Designing a minibinder for aminoglycoside 3'-phosphotransferase

The target is a bacterial aminoglycoside 3'-phosphotransferase.

Target sequence: MSRERLTVDVPDDIVNIPDSVLDIAGTNRVELVWRNELGGLTFRFHGKEGTRYIKWQSSAELSPAEYEDVNLITESEKLRWAGQYVAVPRVIDCGKQNGAVWLVTEAIDAIPAVDQRWRDQAEVAVRAIATGLRRFHDALPVESCPYRGAWLRTTSVPEPERLVVCHGDPCVPNTLLTRQGGFSAHVDLCRLGIADRWADLAIATYSISWEGNFGQSYDDLFFSTYGIEPDAERIQFYRDLWDKD

Starting binder, the first parent sequence: RGKYRQAYFEKLVLLMRNGDDEEKVEKFLKDVEDKLTKQQLKYLLVVYLLYKKNGSEIFPSYGFA

Computed backbone of the complex, before any changes:
Amino acid sequence: MSRERLTVDVPDDIVNIPDSVLDIAGTNRVELVWRNELGGLTFRFHGKEGTRYIKWQSSAELSPAEYEDVNLITESEKLRWAGQYVAVPRVIDCGKQNGAVWLVTEAIDAIPAVDQRWRDQAEVAVRAIATGLRRFHDALPVESCPYRGAWLRTTSVPEPERLVVCHGDPCVPNTLLTRQGGFSAHVDLCRLGIADRWADLAIATYSISWEGNFGQSYDDLFFSTYGIEPDAERIQFYRDLWDKD
Amino acid sequence: RGKYRQAYFEKLVLLMRNGDDEEKVEKFLKDVEDKLTKQQLKYLLVVYLLYKKNGSEIFPSYGFA
């Protein structure tokens, strides 16, 4: 009956669909879209009300520090807050069952910047990523944001150049583009919070520069599009800190 | 996401995105299986299987289906 839904072709001994995910999807077929390093699962289904994503994450066998990066209750709160100002997935529901949390969102009709189609159009994607991050930093009000520190796990950091509400994980997969190559939306806001904008800029450009994304660095294009002169010392500091976490 | 800078994940993604054949990827996975926890191996195996099915969609997407 509702439990006869099929997964994407992944062996059952590697990934089983959690009961809560089956309950949420009802009679709709679910597809596995992703598994994170900490055992969290992302599913998608196409129902009467449109396409929806289900994230599922257990805290079992995770340290508190590990769990902070994948806490779906926190992500749902940050999505609801940020969604008042910027384009992010709308939260449909969030709940807890059997030691795990699940988060249901609407799909955004857009394409992640990591999609293979952008490898032959890297400059288009990089401009869209930079444009989107600038809009994110400009639109979210620092004075009313209740979240602190972004991805930083220490207060031993330089005096901020400019405090903004950081995305907290502004890597290439977390920016969605229109089919025409413009910026559309951000996803994965679990680490959103107030910090030096260079905490985001260092990580965004680090991700863009990884060979597996676009084959080369695009720092000059990114910084000119964002509208800032690169600060090599802040970039190196935040990348070194990121690599230690 | 920002934590996927682990050397083995990065190597796997490069092998897959650089168009290397399945034999090279499978040899890599065999060569590292004794160096990984069961959870880490499951992570890499799921990434590889999703790549085989979807190609360029080896990362989560909230977008177009």

All structures and effects on binding described here are computed, and none has been tested by experiment.

1. What happens when the binder takes the changes G2→S and Q39→L? Result: The design ranks far worse, and no reliable complex is predicted. Binder G2 sits in a loop with no lasting target contact, while Q39, in helix 3, hydrogen-bonds to target R35. Leucine's side chain cannot make that bond, which makes it the likelier culprit, though the two changes are not separated. The parent sequence stays.

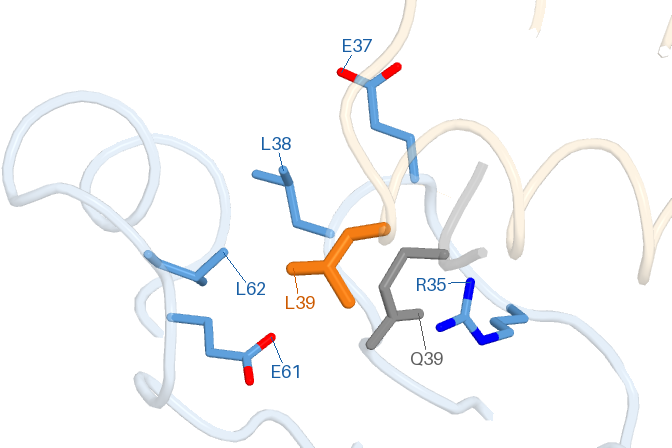
Q39→L near target R35, E37 and L38, with the old side chain in gray, the new one in orange and target residues in blue. The close-ups each come from a single predicted structure, whose polar contacts are dashed; the text counts only contacts that most of the models share.

2. How does the binder respond to L49→F and S56→E? Result: It ranks about the same. In helix 3, L49 only grazes target V10, P11 and I14, whereas the larger phenylalanine settles against V10 and P11. In helix 4, S56 rests on target Q116, which glutamate hardly reaches. Gain and loss may cancel, and although binder R1 also picks up a salt bridge to target D69, neither change is kept.

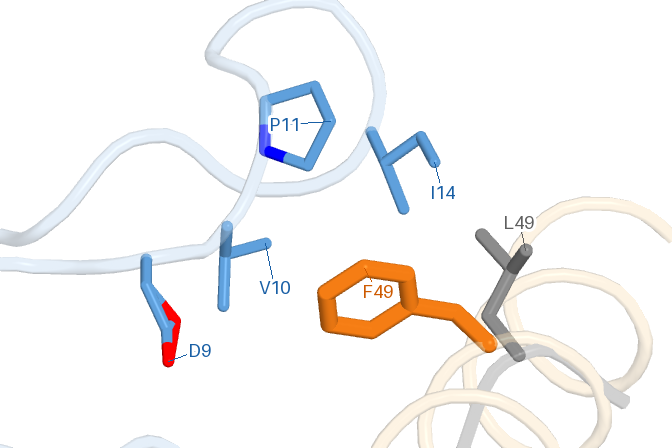
L49→F beside target D9, V10, P11 and I14.

3. What is the effect of E10→M with F59→V? Result: Predicted affinity is essentially unchanged. In helix 1, methionine lies against target W210 just as glutamate does, suggesting that this contact depends more on the side chain's carbon stretch than on its charge. In helix 4, the smaller valine trades F59's contact with target V114 for one with V33. The parent sequence is retained.

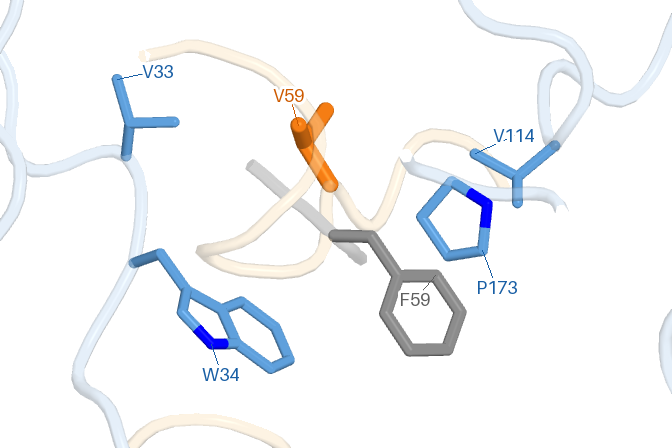
F59→V among target V33, W34, V114 and P173.

4. How do Q39→T and F59→L fare together? Result: This is a far poorer predicted binder, with no dependable placement on the target. The changes disturb both Q39's hydrogen bond to target R35 and F59's contact with target V114. Since position 59 tolerates valine in design 3, suspicion falls on threonine, whose branching near the backbone may fit position 39 badly. Both changes are dropped.

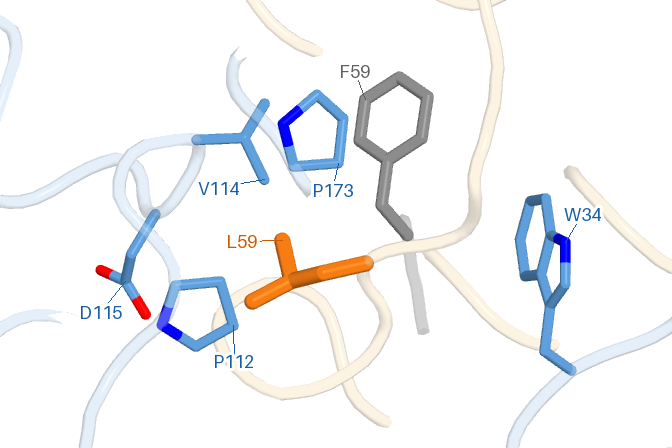
F59→L near target W34, P112, V114 and P173.

5. What comes of L50→G and F64→Y? Result: The pair is expected to reduce affinity sharply, and the bound arrangement becomes uncertain. Binder L50, in helix 3, leans on target W34, while F64 lies in the terminal loop with no stable partner. Glycine removes a hydrophobic contact and tends to weaken helices, so it is the more plausible cause. The parent sequence stands.

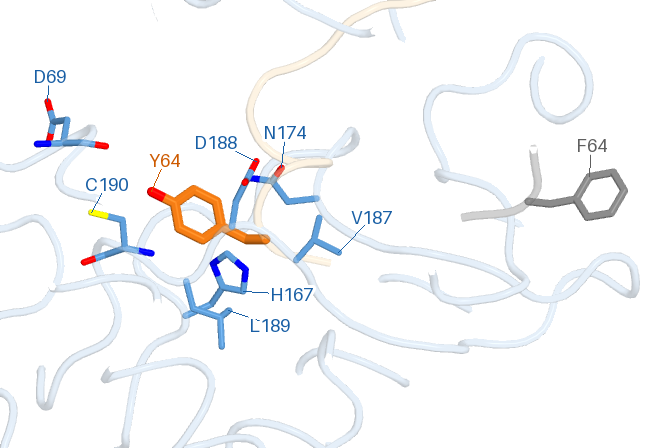
F64→Y, laid onto the parent's pose, near target D69, H167, N174 and D188.

6. Where do R17→E and L50→P leave the design? Result: It ranks far worse, without a credible bound structure, and is discarded. From helix 1, R17 hydrogen-bonds to target Q116 and the backbone of V114 and G212. Glutamate might suit the positive charge of nearby target R119, but it cannot donate those bonds. Proline replaces the leucine touching target W34 and probably disrupts helix 3, so either change could be responsible.

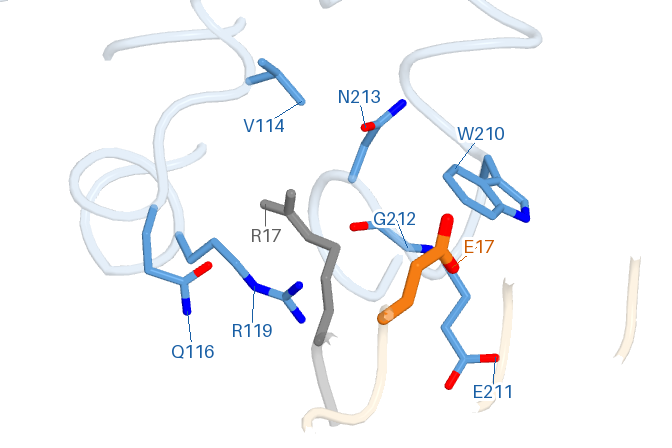
R17→E, laid onto the parent's pose, near target V114, Q116, R119 and G212.

7. What do F59→L and F64→Y do as a pair? Result: The ranking holds about level, so the parent sequence remains. The binder shifts, with L59 keeping the contact with target V114 and adding W34, while Y64 still has no consistent partner. Both changes are tolerated here, which strengthens the case against Q39→T in design 4 and L50→G in design 5.

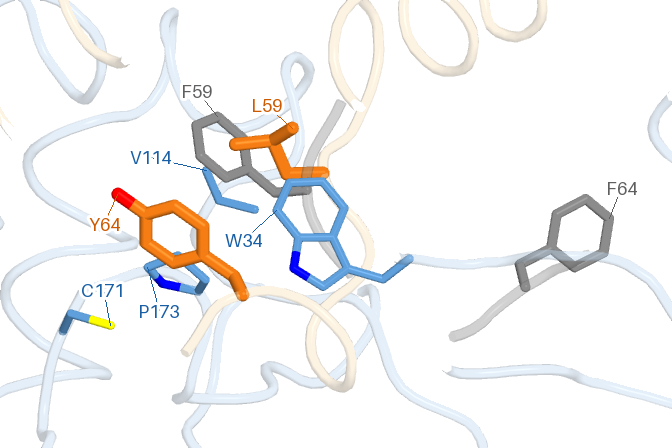
F59→L and F64→Y, with the old binder laid onto the new pose, and target W34, V114, C171 and P173.

8. What does V46→I do by itself? Result: It makes a poorer predicted binder, whose position on the target is no longer well defined. V46, in helix 3, sits against target R35. Isoleucine adds just one methylene group, so the site may have little spare room. Valine stays.

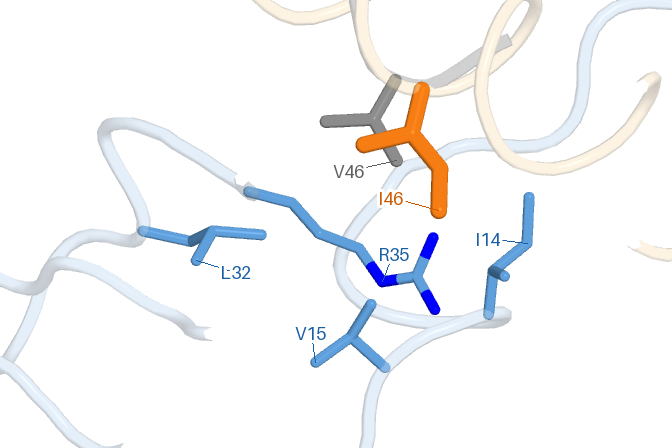
V46→I near target I14, V15, L32 and R35.

9. How does the single change Y43→F play out? Result: It is expected to enhance affinity, and this design becomes the parent sequence. Y43, in helix 3, lies along target R35, N36 and E37, and phenylalanine keeps all three while also reaching W34. Without a hydroxyl to accommodate, the ring may sit more comfortably. The salt bridge from binder R1 to target D69 appears too, but it brought no net gain in design 2.

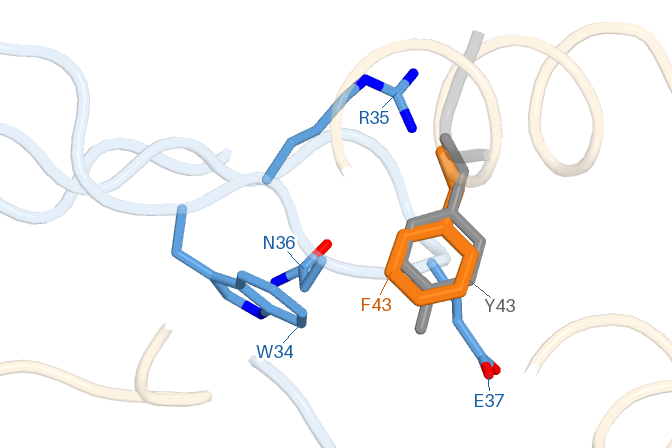
Y43→F alongside target W34, R35, N36 and E37.

10. What follows from N54→Q and Y62→S? Result: Predicted binding is about the same as for the new parent sequence, which is kept. Position 54, in helix 3, swaps a glancing contact with target E31 for one with L32. In helix 4, Y62 rests against target W34 and P173, whereas serine only brushes D169, C171 and P173. The large ring appears dispensable.

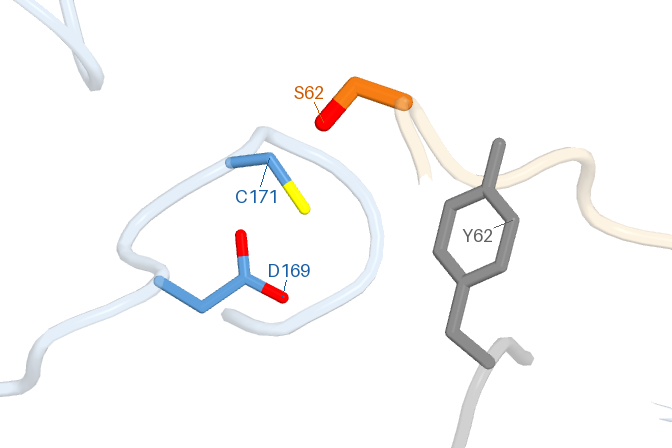
Y62→S, with the old binder laid onto the new pose, near target D169 and C171.

11. What happens with Q39→R and S61→F? Result: The design ranks better, and both changes enter the parent sequence. As the binder shifts, position 39 gives up its hydrogen bonds to target R35, and the long, positive arginine instead touches L38 and forms a salt bridge with E66. In helix 4, S61 has only faint contact with target W34 and P112, but phenylalanine nestles against V33, W34 and Y53, with a backbone hydrogen bond to W34. Charge pairing and added hydrophobic contact could both contribute.

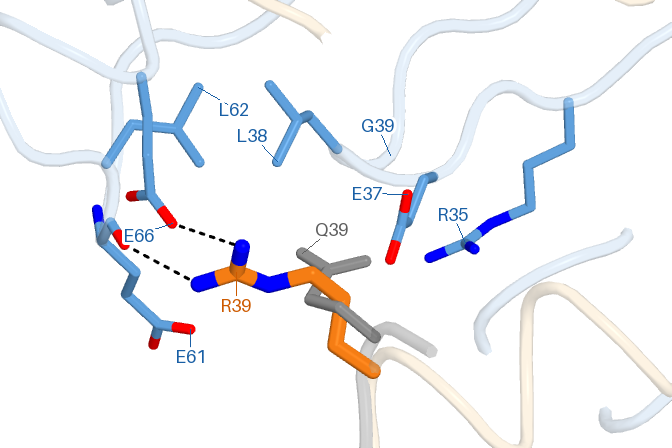
Q39→R near target R35, L38, E61 and E66.

12. How do E10→K and N54→D affect the binder? Result: The design is a far poorer predicted binder, with no trustworthy complex, and is set aside. Binder E10 contacts target W210, while N54 has no regular partner in this parent sequence. Earlier designs tolerate methionine at 10 and glutamine at 54, so the new charges are suspect. Aspartate is also a weak helix former, but the contacts do not reveal which change is at fault.

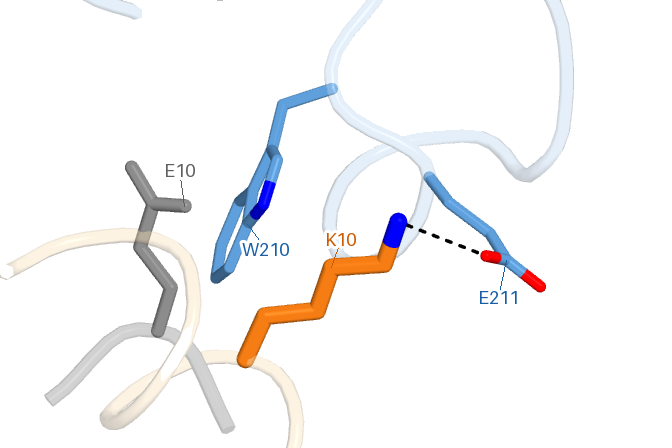
E10→K beside target W210 and E211.

13. What is the outcome of R39→S with Y62→N? Result: These changes are expected to reduce affinity and are not kept. Serine hydrogen-bonds to target R35 and the backbone of E37 but loses arginine's contacts with E66 and L38. Asparagine still touches target W34 but gives up Y62's contacts with V114 and P173 and its hydrogen bond to N213. The binder also shifts. Since position 62 tolerates a small residue in design 10, losing arginine may matter more.

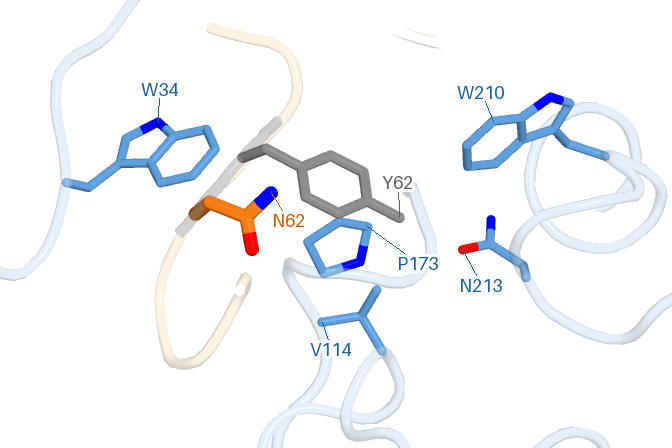
Y62→N among target W34, V114, P173, W210 and N213.

14. What do V46→T and I58→V bring? Result: They give a better predicted binder, which becomes the parent sequence. Threonine touches target I14 and R35 as valine does, and their similar size fits the tight space suggested by design 8. In helix 4, I58 just skims target W34, and valine makes no persistent contact. Hydrogen bonds from binder F61 to target W34 and from Y62 to target N213 disappear, so the contacts do not explain the gain.

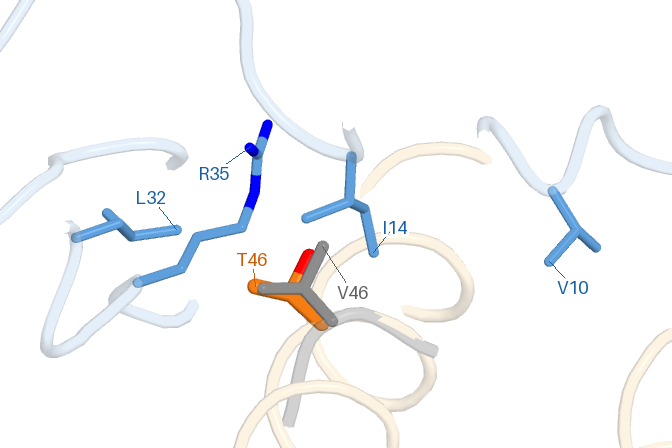
V46→T near target V10, I14, L32 and R35.

15. How does the design fare with P60→A and Y62→S? Result: It ranks better, and both changes are carried forward. Alanine keeps proline's contact with target P112 and may let helix 4 form more regularly. Serine retains tyrosine's contact with target W34 but not P173. Elsewhere, binder E57 gains a salt bridge to target R44, and R17 a backbone hydrogen bond to target R119. Y62→S brought no net gain in design 10, which hints at alanine, but the parent sequences differ and neither change is isolated.

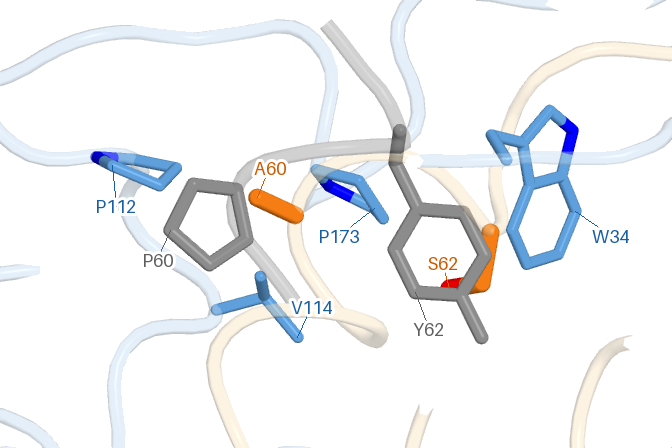
P60→A and Y62→S, with the old binder laid onto the new pose, near target W34, P112, V114 and P173.

Design 15 is the best overall. It carries Q39→R, Y43→F, V46→T, I58→V, P60→A, S61→F and Y62→S, ranks far better than the start, and has a confidently predicted interface.

Final sequence: RGKYRQAYFEKLVLLMRNGDDEEKVEKFLKDVEDKLTKRQLKFLLTVYLLYKKNGSEVFAFSGFA

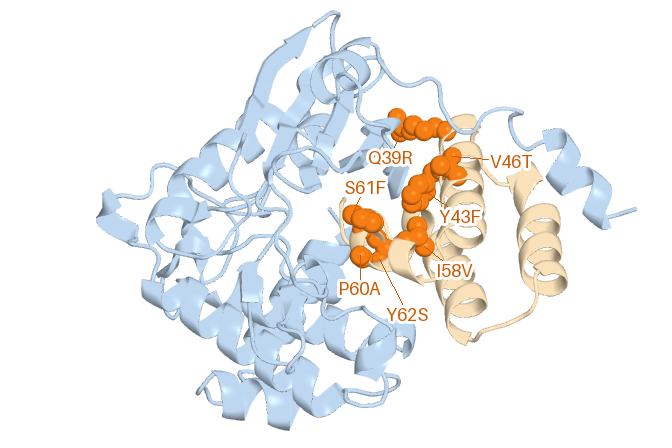
The whole final complex, with the target in pale blue, the binder in pale orange and side chains that differ from the start as orange spheres.

For this target, the predictions favor a hydrophobic cluster around W34, supplied by binder F9, F43, V47, L50, V58 and F61. Phenylalanine is preferred over tyrosine at 43, the only gain traced to a single change. Position 46 appears to need a valine-sized side chain against target I14 and R35, and arginine at 39 reaches target E66. Helix 1 covers target W210 with E10, V13 and L14, while R17 donates hydrogen bonds to the backbone of target V114 and G212. In helix 4, position 59 accepts several hydrophobic residues, small side chains work at 60 and 62, and E57 pairs with target R44.

The predictions argue against isoleucine at 46 and, less directly, against leucine or threonine at 39 and glycine or proline at 50. The combinations E10→K with N54→D, R39→S with Y62→N, and R17→E with L50→P are also disfavored, although the share of each change remains unresolved.